The target is a putative pre-16S rRNA nuclease from Bacteria.

Target sequence: MARKKKKKAPIDIPLHDLIAGLKPGERLMGLDLGTKTIGVAVSDTGRMIASAAETIQRKKFSLDAERMMVLCKEHNVGGFILGMPLNMDGSEGPRAQATRDFYLSLRDLWRERETDPIPVTFWDERLSTVAVTRTLLDADTSRARRDEVVDKMAASYILQGALDRARLAPDRGTEDNDGQPED
Starting binder sequence: NEKYEELIKAFEAIAKSFIEYVKRVYEFFKRNKGGVDPKDLELFRDTIGDYFEALEILLEEIEKNQ

Predicted complex (target, then binder):
């Protein structure tokens, strides 16, 4: 009885599988989960450009989730790219766990409503320009309106990083306009 | 001072990101000559506005810290 005490089914899926499962016209949504806000970005229907869409001011989970569901319907979202705030050594801290818990709560809510959950890929924030937007936040912590712009921009950087990665490594030899590779 | 240098770096990074965003939008239009989903146009317009606001915020902070 080999007790695989930690290895449960993953709650996320690889980026390639996420994209392969999307219906034509479905968009991806990028999320930057903060303590006070959720930055939201969405892709175009061709999934080439990430655009900042909204900053949700967090209140309580039920209200935040309702707003996210409205946005998902409005933009025909079929997948999430959710930023994962890993420690610099790649380990998960409390904020990374809170990120996982947030998605699990959304999944439970969808199941309660008899709706198929939207799948997720977690995205390592260390690989994007999110750090620049956090410098802006640190420079002026007293300006809520500036936080709104910066948070949704951070979400767009997370989403764009994933879109760019998908273009650079099409395992199936997909040639769907794989534009200029980026290092 | 150190705050000033951080703000300049942030301005430079956001400006570079904006240039790339506009280039992607330009390429999007070239590829979609038959028409563009109005939702995409709305997203582009709003995101361009957000870039301008972020750059304006940074300019104000730079002015305060020089």
């Amino acid at each position: 009885m080999a007790r695989k005490k930690k290895k449960k089914a993953p709650i996320d899926i690889p980026l390639h599988d996420l994209i392969a499962g999307l219906k034509p016209g479905e968009r991806l949504m990028g999320l930057d989960l903060g303590t006070k806000t959720i930055g939201v970005a969405v892709s175009d229907t061709g999934r080439m450009i990430a655009s900042a869409a909204e900053t949700i001011q967090r209140k309580k989970f039920s209200l935040d989730a309702e707003r996210m569901m409205v946005l998902c319907k409005e933009h025909n979202v079929g997948g999430f790219i959710l930023g994962m705030p890993l420690n610099m050594d790649g380990s998960e801290g409390p904020r990374a766990q809170a990120t996982r818990d947030f998605y699990l709560s959304l999944r439970d809510l969808w199941r309660e409503r008899e709706t198929d959950p939207i799948p997720v890929t977690f995205w390592d924030e260390r690989l994007s320009t999110v750090a620049v937007t956090r410098t802006l936040l640190d420079a002026d912590t007293s300006r809520a309106r500036r936080d709104e712009v910066v948070d949704k921009m951070a979400a767009s950087y997370i989403l764009q990083g994933a879109l760019d990665r998908a273009r650079l490594a099409p395992d199936r030899g997909t040639e769907d306009n794989d534009g200029q590779p980026e290092d | 001072n150190e705050k000033y240098e951080e703000l300049i770096k942030a301005f430079e990074a956001i400006a570079k990101s904006f240039i790339e965003y506009v280039k992607r939008v330009y390429e999007f239009f070239k590829r979609n000559k038959g028409g563009v989903d109005p939702k995409d146009l709305e997203l582009f317009r709003d995101t361009i506005g957000d870039y301008f606001e972020a750059l304006e915020i940074l300019l104000e902070e730079i002015e305060k810290n020089q």

Every structure and every binding effect described here is inferred by computation; none has been observed in an experiment.

## Round 1: K39N

Lys39 lies near the start of the binder's second helix. Its positive charge forms a salt bridge with the target's Glu74, and its chain rests against the same residue. The replacement, K39N, puts a shorter, uncharged polar side chain there. How does predicted affinity respond?

Result: It stays about level, and the starting design remains the current lead. Asn39 only grazes the target's Arg27 and Glu74, so the salt bridge is gone. This suggests that the charge pair adds little to the prediction at this position.

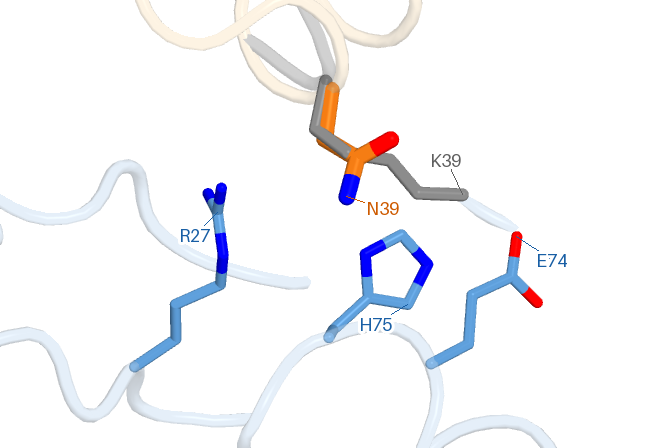
Close-up of K39N, with the old side chain in gray, the new one in orange and the target's residues, including Arg27, Glu74 and His75, in blue. In every panel, a dashed line is a polar contact in that particular model; the text counts only contacts that most of the models share.

## Round 2: E60D

Glu60, late in helix 2, makes slight contact with the target's Arg146. E60D keeps the negative charge but shortens the side chain that carries it. Does that matter to the prediction?

Result: Hardly at all: predicted affinity is about the same, and the current lead is unchanged. Asp60 has no lasting contact with the target, while the binder's Val25 now leans on Ile49. The original contact was already marginal, so there was probably little to lose.

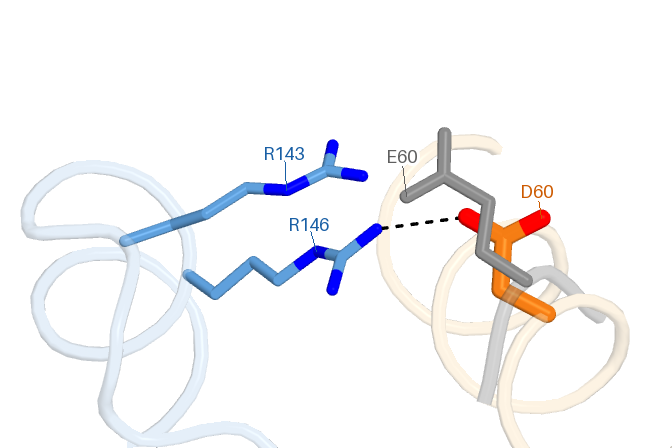
Close-up of E60D near the target's Arg143 and Arg146.

## Round 3: L7V

Leu7 sits early in helix 1 and, in the current lead, has no lasting contact with the target. L7V trims this greasy side chain slightly. What should the prediction do?

Result: No real change in binding is predicted, and the current lead stays. Val7 just brushes the target's Thr135, and the binder's Lys64 gains a salt bridge with Asp140. Neither shift appears to count for much.

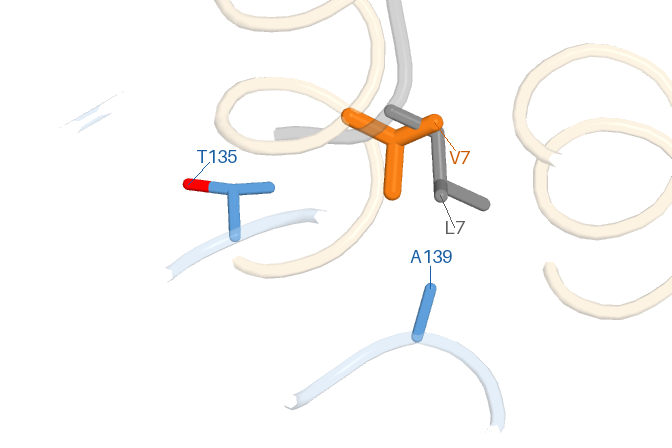
Close-up of L7V near the target's Thr135 and Ala139.

## Round 4: R24I/R31K/E60D

Three replacements arrive together. Arg24, midway along helix 1, rests on the target's Ile49 and Gln160 and forms a salt bridge with Asp164, though it also lies near the like-charged Arg167. Arg31, near the end of that helix, lightly touches Met48, and Glu60 grazes Arg146. R24I removes a charge; R31K and E60D each preserve one. Is the trio a gain or a loss?

Result: The trio is predicted to weaken binding, so none of it is carried forward. Ile24 rests on Met48 and Ile49 but cannot replace the salt bridge with Asp164. That loss is a plausible cause, particularly as E60D alone made no clear difference in round 2, but the trio does not isolate it.

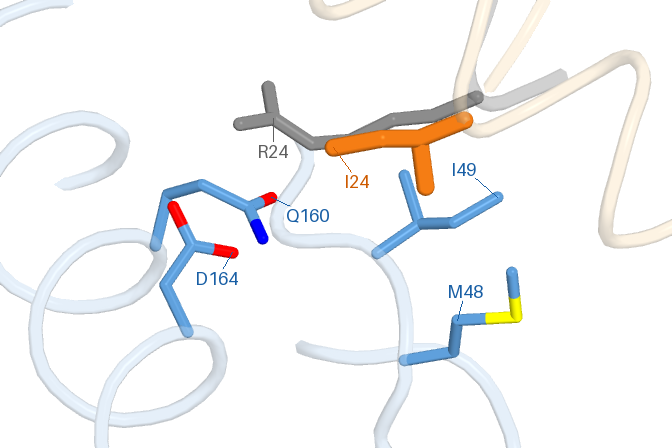
Close-up of R24I near the target's Met48, Ile49, Gln160 and Asp164.

## Round 5: R31H

Arg31 is now changed alone. In the current lead it only skims the target's Met48. R31H substitutes a smaller aromatic ring that usually carries less positive charge. Does the prediction notice?

Result: Predicted affinity is much the same, and the current lead holds its place. His31 touches Met48 as lightly as the arginine did, and Val25 picks up contact with Ile49. This edge position seems tolerant of the swap.

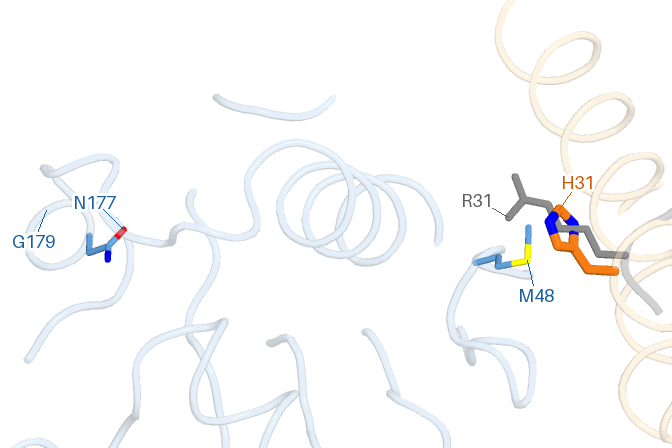
Close-up of R31H near the target's Met48, Asn177 and Gly179.

## Round 6: D50S

Asp50, in the middle of helix 2, forms a salt bridge with the target's Lys152. D50S replaces the charged side chain with a small, neutral, polar one. What is the cost or benefit of giving up that charge pair?

Result: Predicted affinity is higher, and D50S joins the current lead. Ser50 makes a hydrogen bond to Lys152 in place of the salt bridge. The contacts alone do not explain why this exchange should be an improvement.

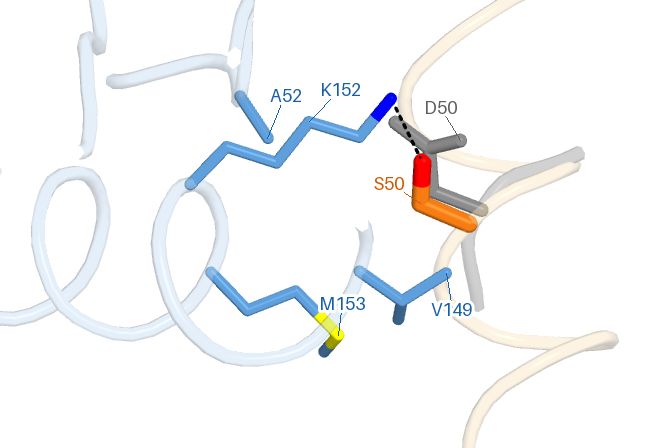
Close-up of D50S near the target's Ala52, Val149, Lys152 and Met153.

## Round 7: A54F

Ala54, one helical turn further along helix 2, rests its small side chain on the target's Met153. A54F puts a large aromatic ring in its place. Can this part of the target accommodate it?

Result: The replacement is predicted to strengthen binding and is kept in the current lead. Phe54 reaches Val130, Thr133, Val150 and Met153. Elsewhere, the binder's Leu7 and Ala10 now rest on Leu136 and Thr133, and Lys3 makes a hydrogen bond to the backbone of Leu136. The likely reason is that a large hydrophobic side chain covers much more of this mostly greasy patch than alanine can.

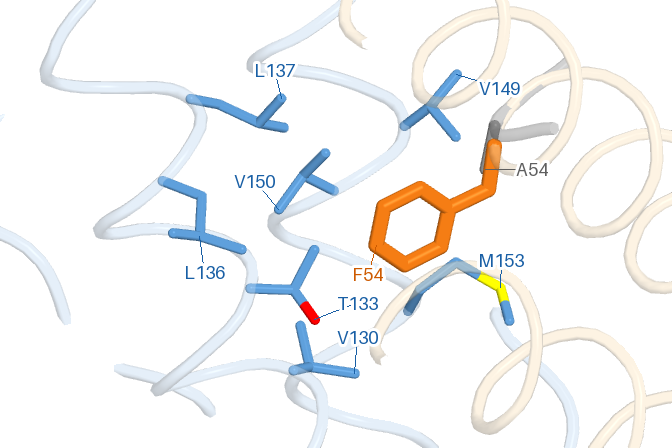
Close-up of A54F among target residues that include Val130, Thr133, Val150 and Met153.

## Round 8: S17D/Y21W/T47Q

Ser17, in helix 1, hydrogen-bonds to the target's Tyr157 and rests on it. Tyr21, one turn later, sits against Ile49 and hydrogen-bonds to Ser51. Across on helix 2, Thr47 touches Ser51 and hydrogen-bonds to the backbone of Ala52. The replacements are S17D, Y21W and T47Q. What do they do together?

Result: As a set, they give higher predicted affinity, and all three enter the current lead. Asp17 keeps both contacts with Tyr157. Trp21 stays on Ile49 and hydrogen-bonds to the backbone of Ala50. Gln47 retains the threonine's contacts and adds a hydrogen bond to Ser156, perhaps because its polar side chain is longer. Credit cannot be divided among the three.

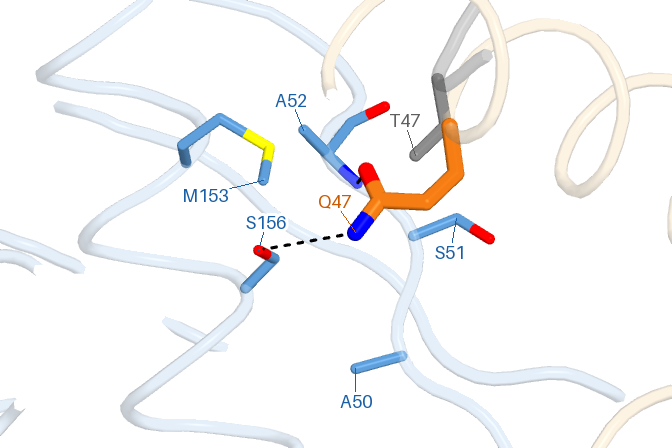
Close-up of T47Q near target residues that include Ser51, Ala52 and Ser156.

## Round 9: E6Y/D17F/F54M

In the current lead, Glu6 rests on the target's Leu136, Asp17 hydrogen-bonds to Tyr157, and Phe54 covers Val130, Thr133, Val150 and Met153. E6Y and D17F bring in aromatic rings, while F54M swaps a ring for a flexible, greasy chain. Do these changes help?

Result: Predicted affinity is far lower, and the current lead is left as it was. Tyr6 finds no lasting contact, Phe17 touches Thr129 and Tyr157 without the hydrogen bond, and Met54 reaches only Val149 and Met153. Contacts from Lys3, Leu7 and Ala10 disappear too. Poorer coverage at position 54 may contribute, but the three effects cannot be separated.

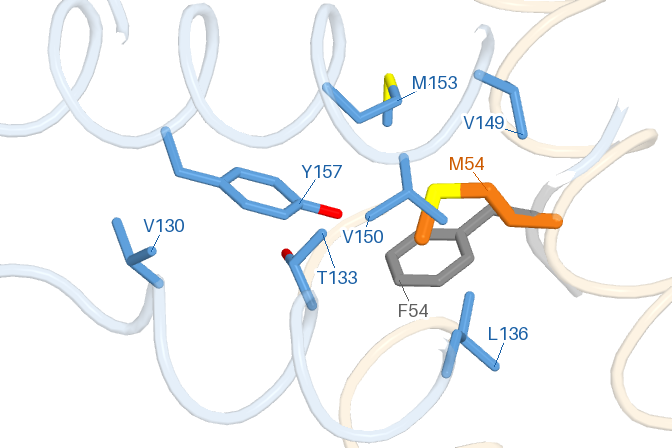
Close-up of F54M among target residues that include Val130, Thr133, Val150 and Met153.

## Round 10: K3L

Lys3, near the binder's N-terminus, makes a hydrogen bond to the backbone of the target's Leu136. K3L exchanges this charged side chain for a purely hydrophobic one. Is a greasy neighbor for Leu136 a fair trade?

Result: Not according to the prediction, which has binding weakened; the lysine stays. Leu3 merely grazes Leu136 and cannot form a side-chain hydrogen bond, which is the probable reason. New contacts from Lys39 to Glu74 and from Gln47 to Met153 do not make up for it.

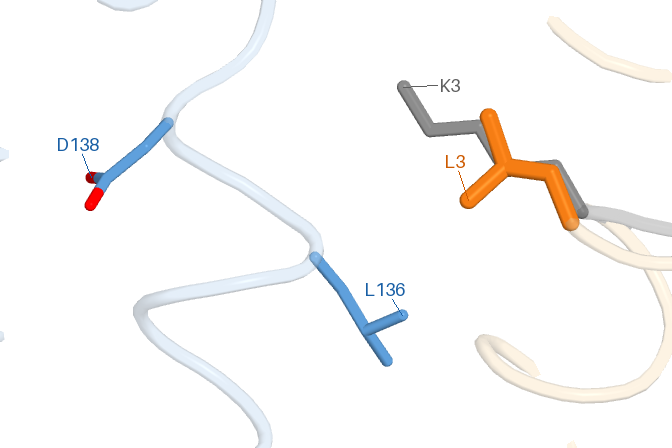
Close-up of K3L near the target's Leu136 and Asp138.

## Round 11: E27K/R31D/K64E

All three replacements reverse a charge. Glu27, in helix 1, barely meets the target's Met48; Arg31 rests on that same methionine; and Lys64, near the C-terminus, lies close to the like-charged Arg146. What happens when E27K, R31D and K64E are combined?

Result: The predicted change is negligible, and the current lead stands. Lys27 now rests on Met48, Asp31 loses contact, and Glu64 forms salt bridges with Arg143 and Arg146. Opposite charges make the new pairing at position 64 sensible, but it brings no clear gain in this combination.

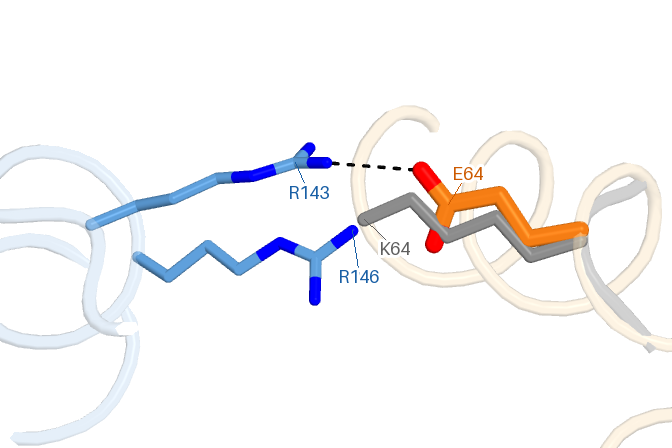
Close-up of K64E near the target's Arg143 and Arg146.

## Round 12: E6R/D37S/K39M

Glu6 rests on the target's Leu136. Asp37, in the loop between the helices, forms a salt bridge with Arg27. Lys39 touches Arg27 and pairs with Glu74. E6R reverses a charge, while D37S and K39M each remove one. How much does the prediction depend on these charges?

Result: Very little, it seems: predicted affinity is about the same, and the current lead remains. Arg6 still rests on Leu136, Ser37 just skims Arg27, and Met39 sits against Arg27 and His75. The combined result could still hide small effects that cancel.

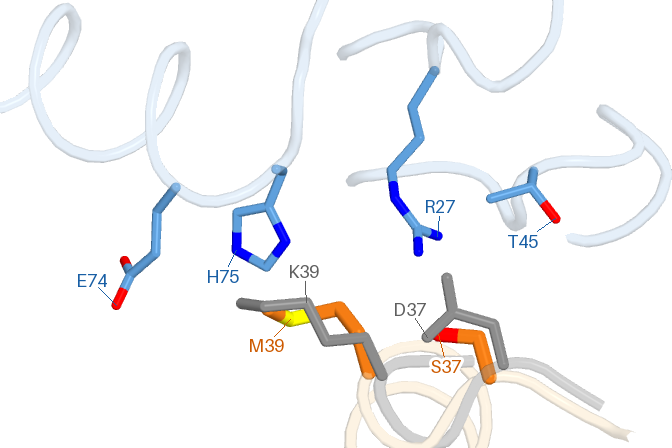
Close-up of K39M and D37S near target residues that include Arg27, Glu74 and His75.

## Round 13: K3S/L7I/D17V

Three positions along helix 1 change at once. Lys3 hydrogen-bonds to the backbone of the target's Leu136, Leu7 rests on that leucine, and Asp17 both touches and hydrogen-bonds to Tyr157. The replacements are K3S, L7I and D17V. Can the helix absorb them?

Result: The set is predicted to weaken binding by a large margin, so the current lead does not change. Ser3 and Ile7 only brush Asp140, and Val17 rests on Tyr157 without a hydrogen bond. Lost polar contacts at positions 3 and 17 are a reasonable suspicion, though the set does not show which replacement matters most.

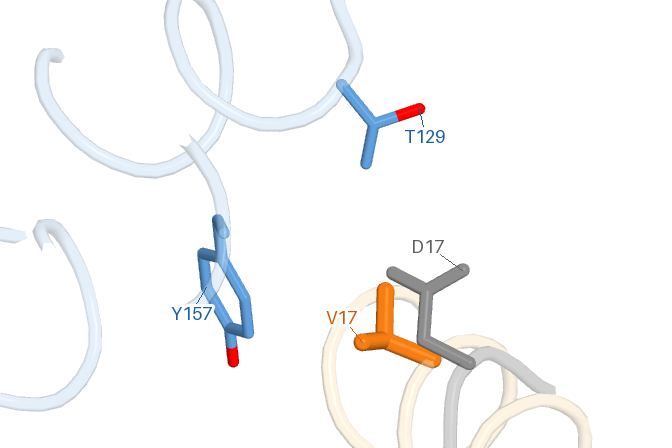
Close-up of D17V near the target's Thr129 and Tyr157.

## Round 14: Q47Y/Y51L/E61H

On helix 2, Gln47 touches the target's Ser51 and hydrogen-bonds to Ser156 and the backbone of Ala52. Tyr51 rests on Met153 and Tyr157, and Glu61 on Leu137. Q47Y adds a ring, Y51L removes one, and E61H trades an acid for a different ring. Where does this leave the design?

Result: Much worse off, with far lower predicted affinity; none of the three is kept. Tyr47 contacts Ser51 and Met153 but has neither of glutamine's hydrogen bonds. Leu51 loses Tyr157, while His61 keeps Leu137 and adds Asp140. The missing hydrogen bonds at position 47 may be part of the cause, but the combination leaves that open.

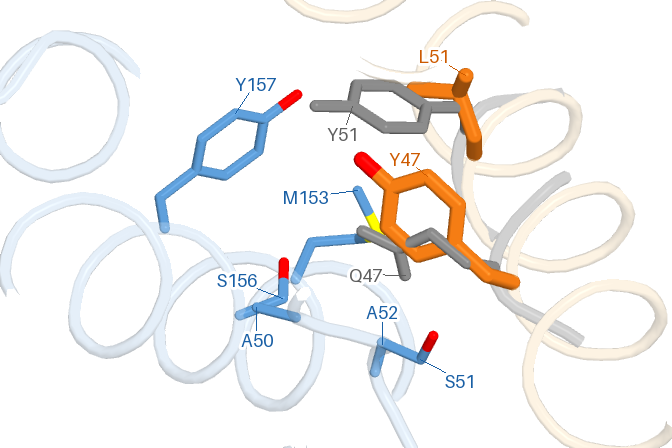
Close-up of Q47Y and Y51L near target residues that include Ser51, Ala52, Met153, Ser156 and Tyr157.

## Round 15: E27A

Glu27 has only a faint contact with the target's Met48. E27A cuts the side chain back and removes its charge. Does this position need either?

Result: Apparently not, since predicted affinity barely moves; the current lead keeps its glutamate. Ala27 makes no lasting contact, and Arg31 turns up against Gln180. With so little contact at the outset, a neutral outcome is unsurprising.

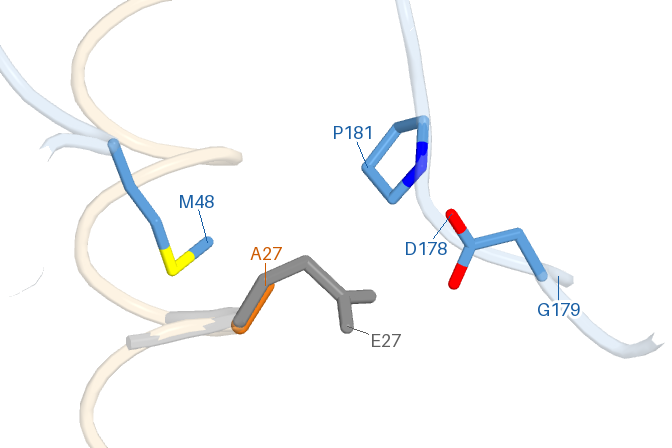
Close-up of E27A near the target's Met48, Asp178, Gly179 and Pro181.

## Round 16: D40E

Asp40, near the start of helix 2, forms a salt bridge with the target's Arg27 and hydrogen-bonds to Thr45, both side chain and backbone. It also touches Asp44, a like charge. D40E retains the acid on a longer side chain. Is the extra length useful?

Result: It brings no clear change in predicted affinity, and the current lead is kept. Glu40 preserves the salt bridge and both hydrogen bonds, although nearby contacts from Asp37, Leu43 and Phe44 drop out. The shared negative charge probably explains why either acid serves.

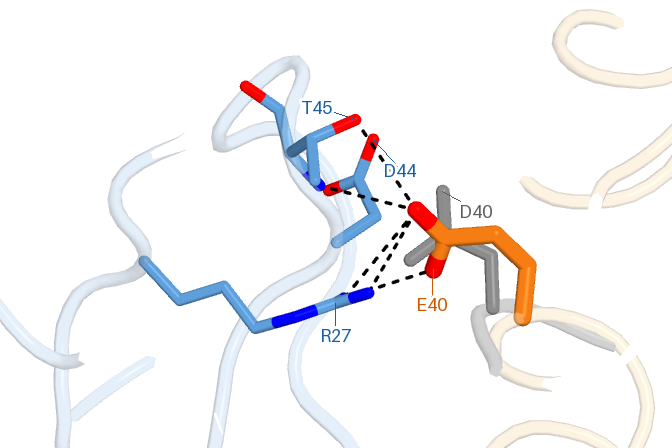
Close-up of D40E near the target's Arg27, Asp44 and Thr45.

## Round 17: F28L

Phe28, toward the end of helix 1, rests on the target's Asp44, Met48 and Ile49. F28L replaces the ring with a smaller hydrophobic side chain. Is the aromatic ring needed?

Result: The prediction shows no clear preference, so the current lead stays put. Leu28 holds on to Ile49 but loses Asp44 and Met48, and Arg31 also lets go of Met48. Keeping a greasy contact with Ile49 may be enough.

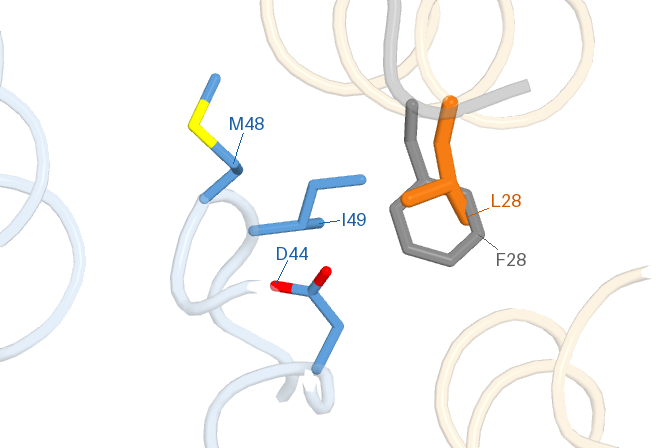
Close-up of F28L near the target's Asp44, Met48 and Ile49.

## Round 18: F28I

The same phenylalanine, with the same three contacts, is tested again. F28I brings in a hydrophobic side chain that is branched closer to the backbone. Does this shape fare differently?

Result: Again, predicted affinity is about the same, and the current lead is not replaced. Ile28 keeps Met48 and Ile49 but not Asp44. Together with the leucine result, this suggests that the position accepts different hydrophobic shapes.

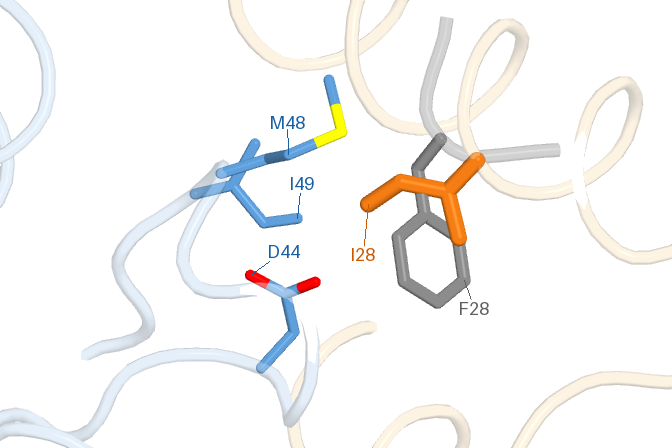
Close-up of F28I near the target's Asp44, Met48 and Ile49.

## The final design

The overall best is the lead set in round 8, carrying D50S, A54F and S17D/Y21W/T47Q. Its predicted affinity is far higher than that of the starting design.

Final binder sequence: NEKYEELIKAFEAIAKDFIEWVKRVYEFFKRNKGGVDPKDLELFRDQIGSYFEFLEILLEEIEKNQ

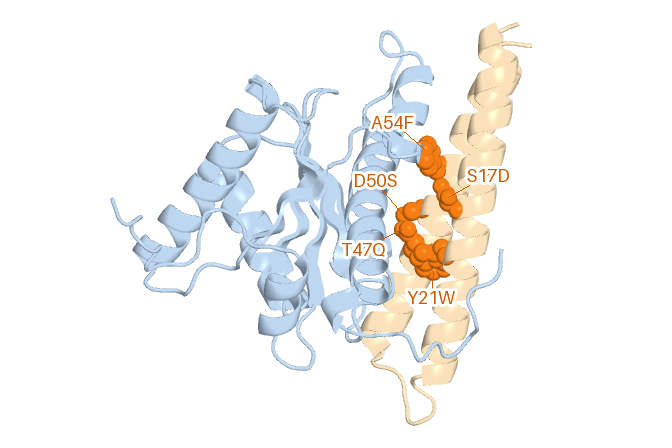
The whole final complex, with the target in pale blue, the binder in pale orange and the side chains that differ from the start as orange spheres.

## What this target wants from a binder

The predictions favor a large aromatic side chain at binder position 54, against the target's Val130, Thr133, Val150 and Met153. Phenylalanine beats alanine there in a direct test; methionine appears only in a losing combination. At position 50, serine is favored over aspartate, although the contacts do not say why.

Polar reach also seems valuable. Lysine at position 3, bonded to the backbone of Leu136, is favored over leucine, and serine fares badly there only as part of a set. Aspartate at 17, tryptophan at 21 and glutamine at 47 are favored together, facing Tyr157, Ile49 with Ala50, and Ser51 through Ser156. Hydrophobic replacements at 17 and tyrosine at 47 occur in sets that fall far behind, so they are best treated with caution. The same goes for losing Arg24, which pairs with Asp164.

Other positions look forgiving. Position 28 accepts phenylalanine, leucine or isoleucine against Ile49, and position 40 accepts either acid opposite Arg27 and Thr45. Positions 27, 31 and 39 tolerate varied side chains with little predicted effect. The predictions therefore favor filling the greasy patch around Met153 and preserving the polar contacts near Leu136, Tyr157 and Ala52, while avoiding swaps that give up those hydrogen bonds for grease alone.